The starting design was an antibody Fv modelled against the cytoplasmic chaperone TorD from Enterobacteriaceae.

Target sequence, possibly a single domain: MTPEQLALSEAIETAGGQSELARKLTASSGKEVKQQQVWNWLNREKRPPIKQSQHIESVTGIPKERLRPDVFQKSTDPAA

Starting design: VH: QITLKESGPTLVKPTQTLTLTCTVSGFSLTDHAVHWIRQPPGKALEWLGVIMTDGSTLYNAAFMSRLTITKDNSKNQVVLTMNNMDPVDTATYYCARMDDDLDAFAYWGQGTLVTVSS VL: DIQMTQSPSSLSASVGDRVTITCKASQDIYDNLAWYQQKPGKAPKLLIYDASYRLTGVPDRFSGSGYGTDFTFTISSLQPEDIATYFCQQHYTGPFTFGQGTKLEIK

Modelled complex:
Amino acid sequence: MTPEQLALSEAIETAGGQSELARKLTASSGKEVKQQQVWNWLNREKRPPIKQSQHIESVTGIPKERLRPDVFQKSTDPAA
Amino acid sequence: QITLKESGPTLVKPTQTLTLTCTVSGFSLTDHAVHWIRQPPGKALEWLGVIMTDGSTLYNAAFMSRLTITKDNSKNQVVLTMNNMDPVDTATYYCARMDDDLDAFAYWGQGTLVTVSS
Amino acid sequence: DIQMTQSPSSLSASVGDRVTITCKASQDIYDNLAWYQQKPGKAPKLLIYDASYRLTGVPDRFSGSGYGTDFTFTISSLQPEDIATYFCQQHYTGPFTFGQGTKLEIK
Repeated sequence: MTPEQLALSEAIETAGGQSELARKLTASSGKEVKQQQVWNWLNREKRPPIKQSQHIESVTGIPKERLRPDVFQKSTDPAA
Repeated sequence: QITLKESGPTLVKPTQTLTLTCTVSGFSLTDHAVHWIRQPPGKALEWLGVIMTDGSTLYNAAFMSRLTITKDNSKNQVVLTMNNMDPVDTATYYCARMDDDLDAFAYWGQGTLVTVSS
Repeated sequence: DIQMTQSPSSLSASVGDRVTITCKASQDIYDNLAWYQQKPGKAPKLLIYDASYRLTGVPDRFSGSGYGTDFTFTISSLQPEDIATYFCQQHYTGPFTFGQGTKLEIK
């Protein structure tokens, strides 16, 4: 697994599974997220969409900087 | 071509129930969520809620006690029901859809003005 | 709920002028801001999404910038057809919320 996949896998586990993460993201963003999309992010894309990484942090505590290090830069603690 | 069109009564008395229908074309309700948004005259737009592809809904908490959104996928219709109308609910009501890749409302109906008065 | 505050509420400018409108979010919305144009009696028209990206077909004179809480919308050279109300919308989290609008007039 890539570091991004590991971060997303931790977020899924924290949320209580792929379906539960999808439900929490739907409520947070107001945009529909289905379990199949979460599976595709983990297994096919190997990272979440940029916009969803912000919501994943909001609902799970997993930092967006771990989910999308290509876009987000840590401002206070660059622990990797 | 993607279109949305609102239809329903233009005048409603206080305490009555408003029912508006959004008829969509150029896309399937099994593929896209549809939102309801209103604009009181001269005021900011207010997001009311959304019905998702699976039929689940999210409502603005300010309206959720009297708001219901339903749909019929085979008829390409989304229905807004709002109970206990009050003159402050006078507004232009829009149905809208986000773009496929954007989280912004790219497609709007023309809107229908609903006046709530005795 | 995320409150969106626009400034100014109205603006009068001449053809060819540079026009600037600002929008402030009550909390961090990152780049999740859209700008709309609305002419009297018409539905809103999306111009800008993700703070800075023009929708296809929107003229180059329209631009946006910002990140976090402070956002700017600019018309580089005002045209007569740009008379409208302009407003921002955060598209970060539900309930989606809109600025109160800026009414733009030609003097």

All structures and effects on binding were computed from a prediction model's view of the interface, not measured. Numbering is sequential along each chain; binder residues are marked VH or VL, and unmarked residues are the target's.

CDR-H2 lay across the target's Thr26 to Lys34 stretch, while VH Asp103 formed a salt bridge with Lys31. VL Asp31, VL Asn32 and VL Asp50 surrounded helical Lys51, VL Tyr30 rested against Gln54 and Lys64, and CDR-L3 met Ser28, Gly30 and His55.

## Variant 1

VH Asp103Gln/VL Asp31Gln was predicted to diminish binding relative to the starting design. The aspartates had paired with Lys31 and Lys51, respectively, and neutral glutamine cannot form salt bridges. Lost charge pairing was a plausible cause, although the variant could not be placed reliably.

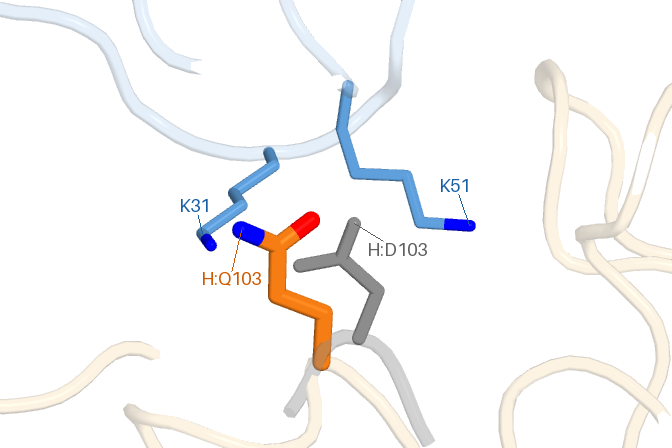
VH Asp103Gln is overlaid on the earlier pose, with the old side chain gray, the new one orange, and target Lys31 and Lys51 blue. Dashes in these pictures mark polar contacts in a single prediction; a bond that most other predictions lack is treated as absent in the text.

## Variant 2

VH Leu58His/VL Tyr92Thr sharply diminished predicted binding. The leucine had covered Thr26, Ala27 and Gly30, and the tyrosine had lain against His55. The model gave no dependable pose, and the two mutations' effects could not be separated.

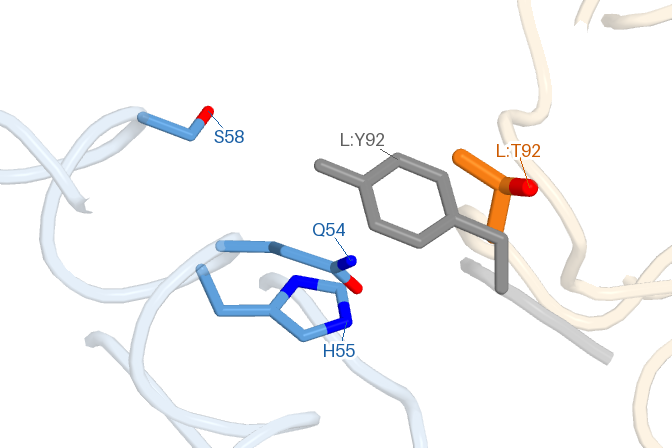
VL Tyr92Thr is overlaid on the earlier pose beside target Gln54, His55 and Ser58.

## Variant 3

VL Thr93Leu left predicted binding about the same and was not kept. A hydrogen bond to the Ser28 backbone gave way to packing against that residue, apparently an even trade.

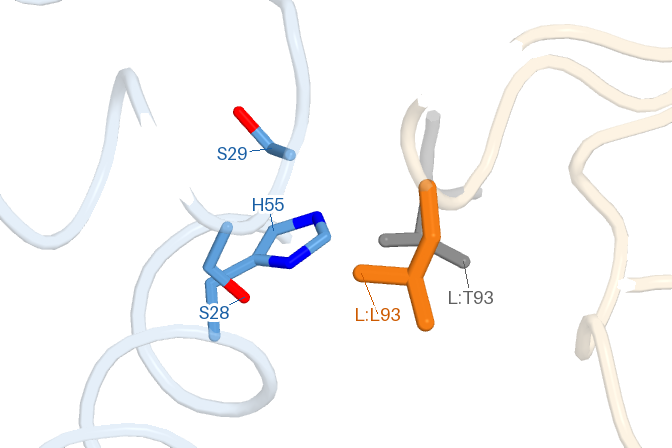
VL Thr93Leu is shown with target Ser28, Ser29 and His55.

## Variant 4

With VH Leu58Arg, modelled binding was essentially unchanged, and the starting design stood. Arginine touched Ala27 but gave up Thr26 and Gly30, suggesting that leucine's wider coverage was dispensable.

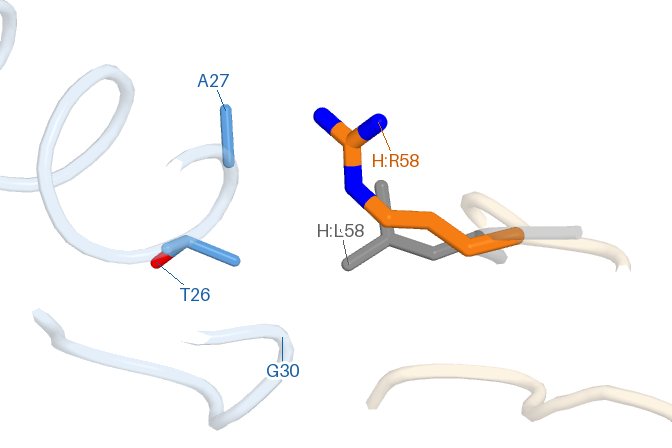
VH Leu58Arg is shown with target Thr26, Ala27 and Gly30.

## Variant 5

VL Gly94Ala was predicted to boost binding and became the best design so far. In CDR-L3, glycine had only grazed Ser28, Ser29 and Gly30, whereas alanine made a backbone-to-backbone hydrogen bond with Ser28. Its more restricted backbone may have steadied the loop, outweighing a lost contact between VH Leu58 and Thr26.

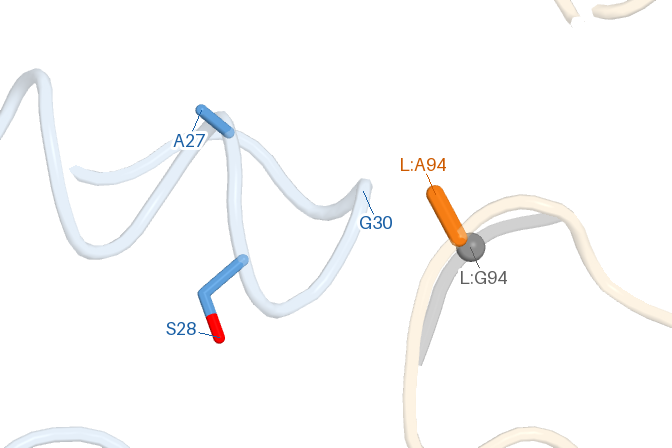
VL Gly94Ala is shown with target Ala27, Ser28 and Gly30.

## Variant 6

Added to that design, VL Tyr92Leu greatly diminished computed binding. The backbone hydrogen bond to His55 survived, but packing against it did not, perhaps because leucine fitted less well than a flat ring. A new backbone bond to Lys31 and contact between VH Met52 and Thr26 did not compensate.

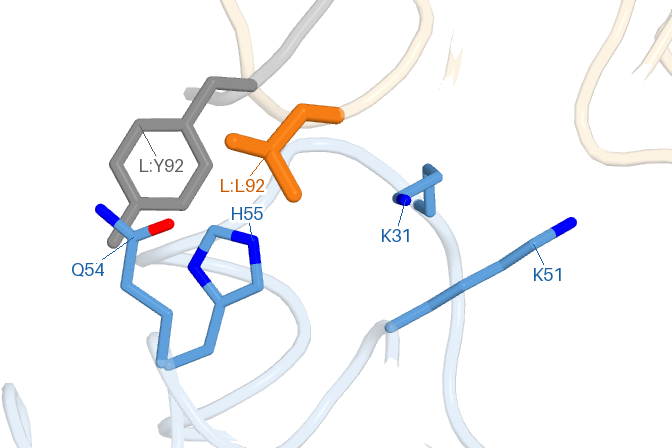
VL Tyr92Leu is shown with target Lys31, Lys51, Gln54 and His55.

## Variant 7

VL Tyr92Ala was predicted to diminish binding. Alanine kept the backbone bond to His55 without packing there, and VH Met98 lost contact with Lys31. Since alanine cost less than leucine, lost bulk alone could not explain both results.

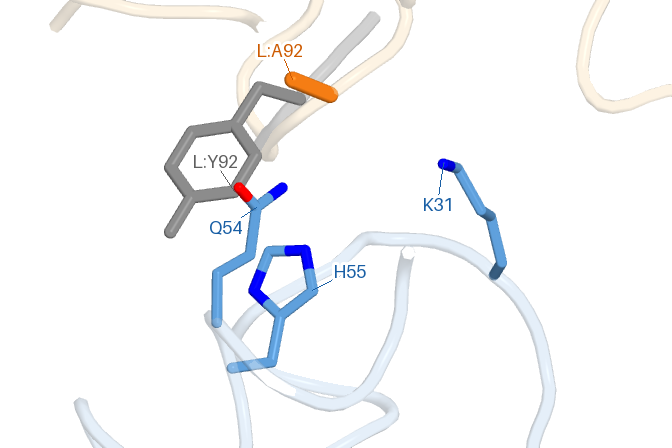
VL Tyr92Ala is shown with target Lys31, Gln54 and His55.

## Variant 8

For VL Tyr30Phe/VL Tyr92Leu, predicted binding was greatly diminished. The tyrosines had contacted Gln54 and His55, respectively, and no reliable pose emerged for their replacements. The leucine mutation had been very costly alone, so the effect of removing the VL Tyr30 hydroxyl remained unknown.

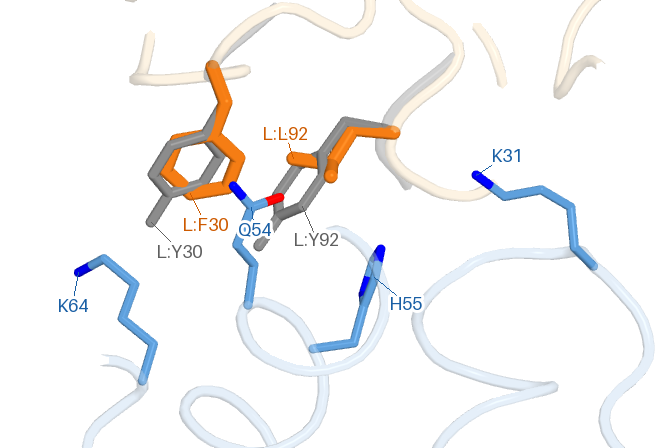
VL Tyr30Phe/VL Tyr92Leu is overlaid on the earlier pose beside target Lys31, Gln54, His55 and Lys64.

## Variant 9

VL Ala94Ser made little difference to predicted binding, so alanine stayed. Serine preserved the backbone bond with Ser28 and added a hydrogen bond to the Ala27 backbone, which may only have repaid the cost of stripping water from its hydroxyl.

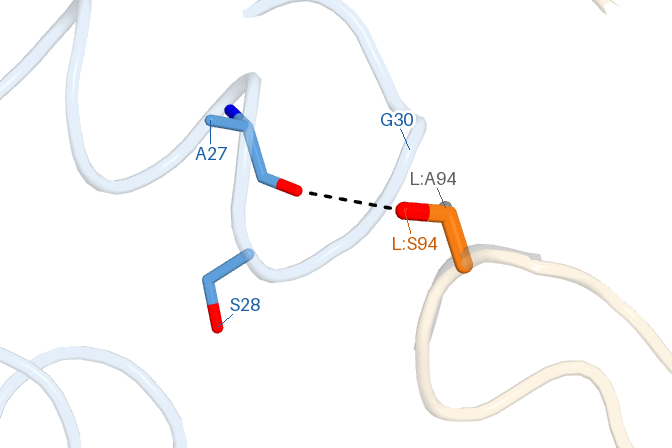
VL Ala94Ser is shown with target Ala27, Ser28 and Gly30.

## Variant 10

VH Met52Phe/VL Ala94Leu was predicted to boost binding, and both mutations were carried forward. Phenylalanine kept methionine's contact with Glu32 and extended to Thr26 and Gly30. Leucine retained the Ser28 backbone bond and also reached Gly30. Meanwhile, VH Met98 and VL His91 lost contacts with Lys31, and VL Phe96 left Gly30. The larger nonpolar groups plausibly suited the exposed backbone around this target glycine, but neither could be credited alone.

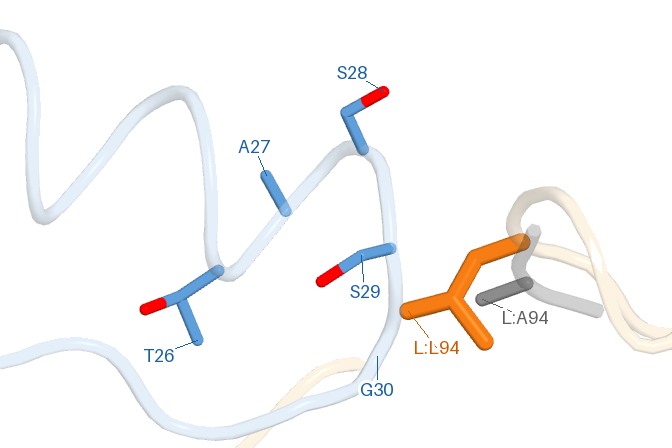
VL Ala94Leu is shown with target Thr26 through Gly30.

## Variant 11

VL His91Asn had no clear effect on modelled binding and was not retained. Histidine had merely brushed Lys51 and asparagine scarcely reached Ser29, consistent with a peripheral role.

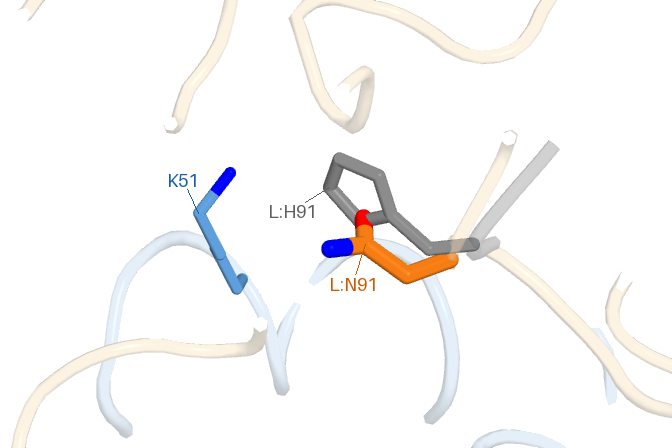
VL His91Asn is shown with target Lys51.

## Variant 12

VL Asn32Gln boosted predicted binding, giving a new best design so far. In CDR-L1, asparagine had hydrogen-bonded to Lys51; glutamine, one methylene longer, lay against that lysine and bonded to Gln54. VH Asp103 gained a salt bridge to Lys51 as VL Asp31 lost its own, and VL Tyr30 left Lys64. The added reach probably let one side chain engage both helical residues.

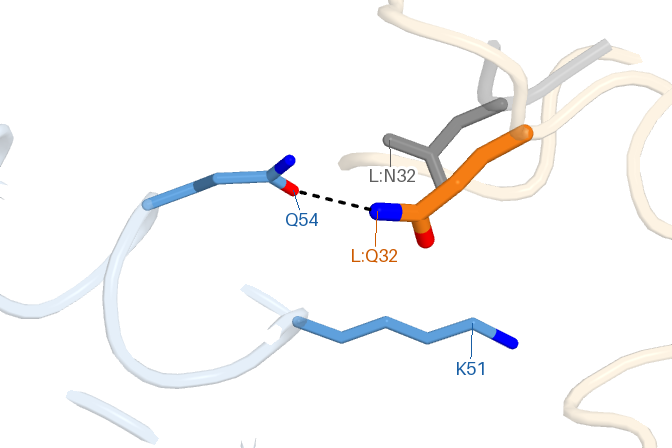
VL Asn32Gln is shown with target Lys51 and Gln54.

## Variant 13

On this background, VL Tyr92Leu was predicted to diminish binding severely. Leucine kept both the packing and the backbone bond at His55, but VL Gln32 lost its bond to Gln54. Simply touching His55 seemed insufficient, and tyrosine may also have supported neighbouring contacts.

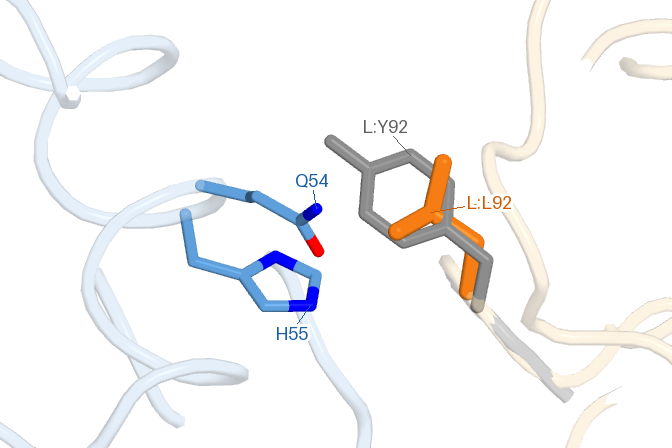
VL Tyr92Leu is shown with target Gln54 and His55.

## Variant 14

VH Thr53His strongly diminished predicted binding. In CDR-H2, threonine had held Glu32 through packing and both backbone and side-chain hydrogen bonds. Histidine lost the backbone bond, although it reached Lys34 and VL Tyr30 regained Lys64. Its bulk may have disturbed a close fit against the target loop.

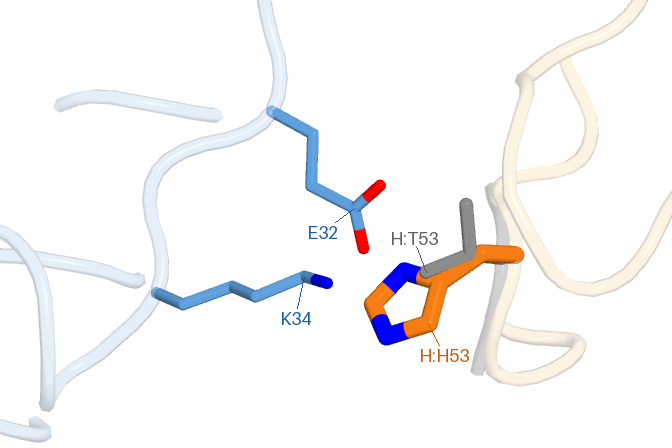
VH Thr53His is shown with target Glu32 and Lys34.

## Variant 15

VH Leu58Ala/VL Asp50Gly was computed to diminish binding greatly. Neither smaller residue maintained contact with the target, removing packing on Thr26 and Ala27 and a salt bridge to Lys51. VL Gln32 also lost its bond to Gln54. Either truncation, or both, could have been responsible.

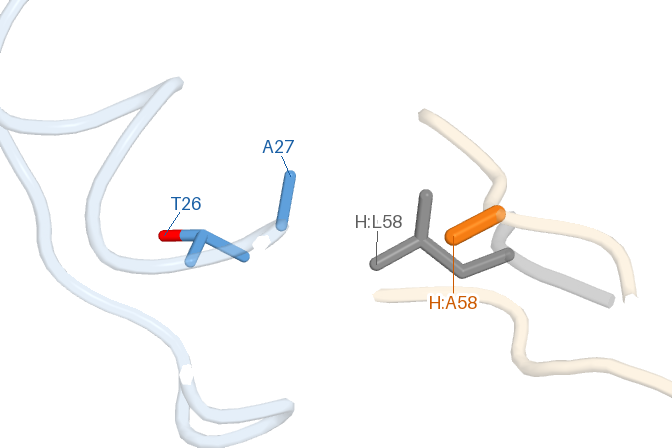
VH Leu58Ala is shown with target Thr26 and Ala27.

## Variant 16

VH Thr53Asn diminished modelled binding. Asparagine reproduced threonine's packing and hydrogen bonds with Glu32, and VH Asp54 gained a salt bridge to Lys34, so the contacts did not explain the decline.

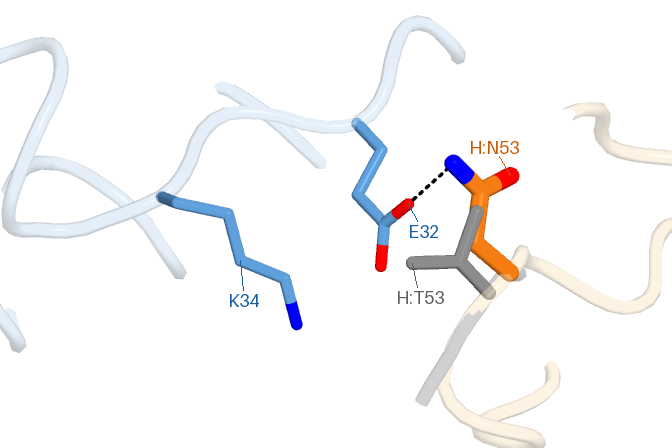
VH Thr53Asn is shown with target Glu32 and Lys34.

## Variant 17

VL Tyr92Trp was predicted to diminish binding. Tryptophan kept both His55 interactions and added packing against Gln54, but the bond from VL Gln32 to Gln54 disappeared. The larger ring may have crowded that pairing.

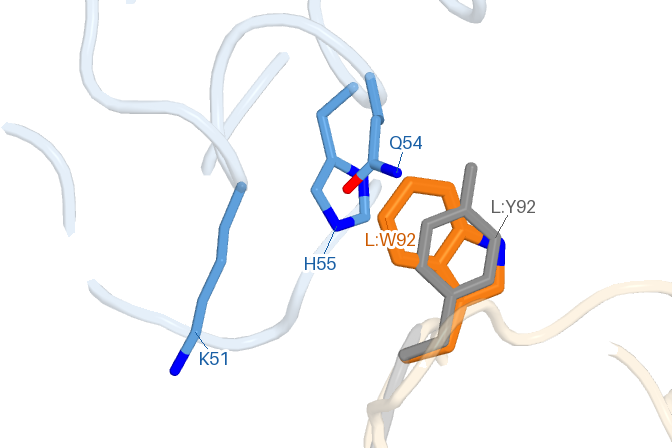
VL Tyr92Trp is shown with target Lys51, Gln54 and His55.

## Variant 18

VL Tyr30Leu diminished predicted binding by a wide margin. Leucine still touched Gln54 and reached Phe72, while VL Tyr92 gained contact with Gln54. However, VH Asp103 lost its bridge to Lys51 and VL Gln32 its bond to Gln54, suggesting that extra packing could not replace these polar links.

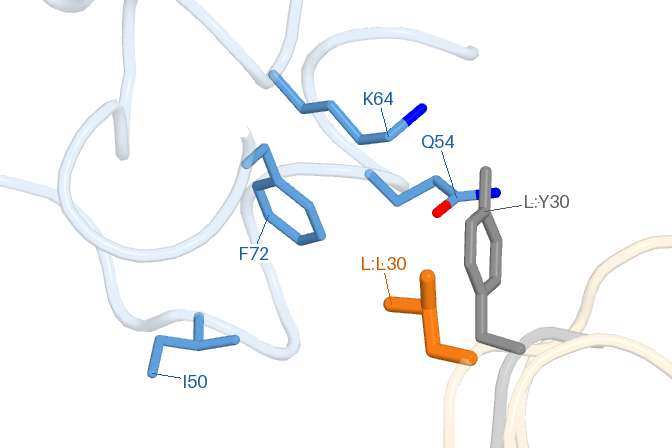
VL Tyr30Leu is shown with target Ile50, Gln54, Lys64 and Phe72.

## Final design

Variant 12 was the best overall. It carried VH Met52Phe/VL Asn32Gln/VL Gly94Leu and was predicted to bind far better than the start, with moderate confidence in the modelled interface.

Final sequence: VH: QITLKESGPTLVKPTQTLTLTCTVSGFSLTDHAVHWIRQPPGKALEWLGVIFTDGSTLYNAAFMSRLTITKDNSKNQVVLTMNNMDPVDTATYYCARMDDDLDAFAYWGQGTLVTVSS VL: DIQMTQSPSSLSASVGDRVTITCKASQDIYDQLAWYQQKPGKAPKLLIYDASYRLTGVPDRFSGSGYGTDFTFTISSLQPEDIATYFCQQHYTLPFTFGQGTKLEIK

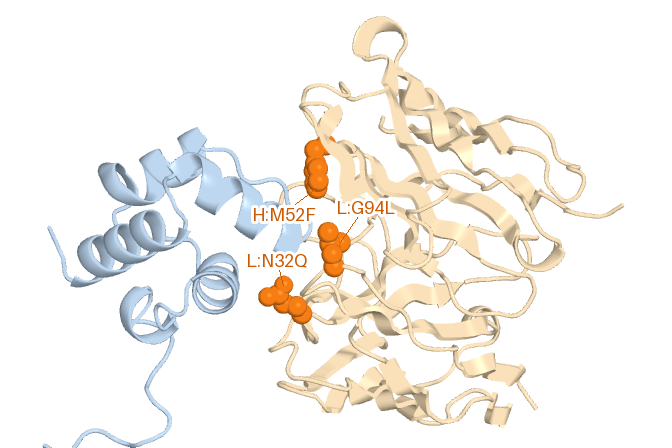
The final complex is shown with the target pale blue, the binder pale orange, and side chains differing from the start as orange spheres.

Along the target's Thr26 to Glu32 stretch, the predictions favored nonpolar cover from VH Phe52 and VL Leu94 as a pair, a backbone hydrogen bond from VL position 94 to Ser28, and compact, polar VH Thr53 against Glu32. Around Lys31 and Lys51, they favored keeping the acidic VH Asp103 and VL Asp50, though neither was tested alone. At Gln54 and His55, they preferred tyrosines at VL positions 30 and 92, with the longer amide of VL Gln32 spanning Lys51 and Gln54.

VL positions 91 and 93 tolerated the replacements tried, and VH position 58 accepted arginine. The predictions argued against glycine at VL position 94, leucine at VL position 30, replacing VL Tyr92 or VH Thr53, and accepting extra packing at the expense of the polar links to Lys51 and Gln54.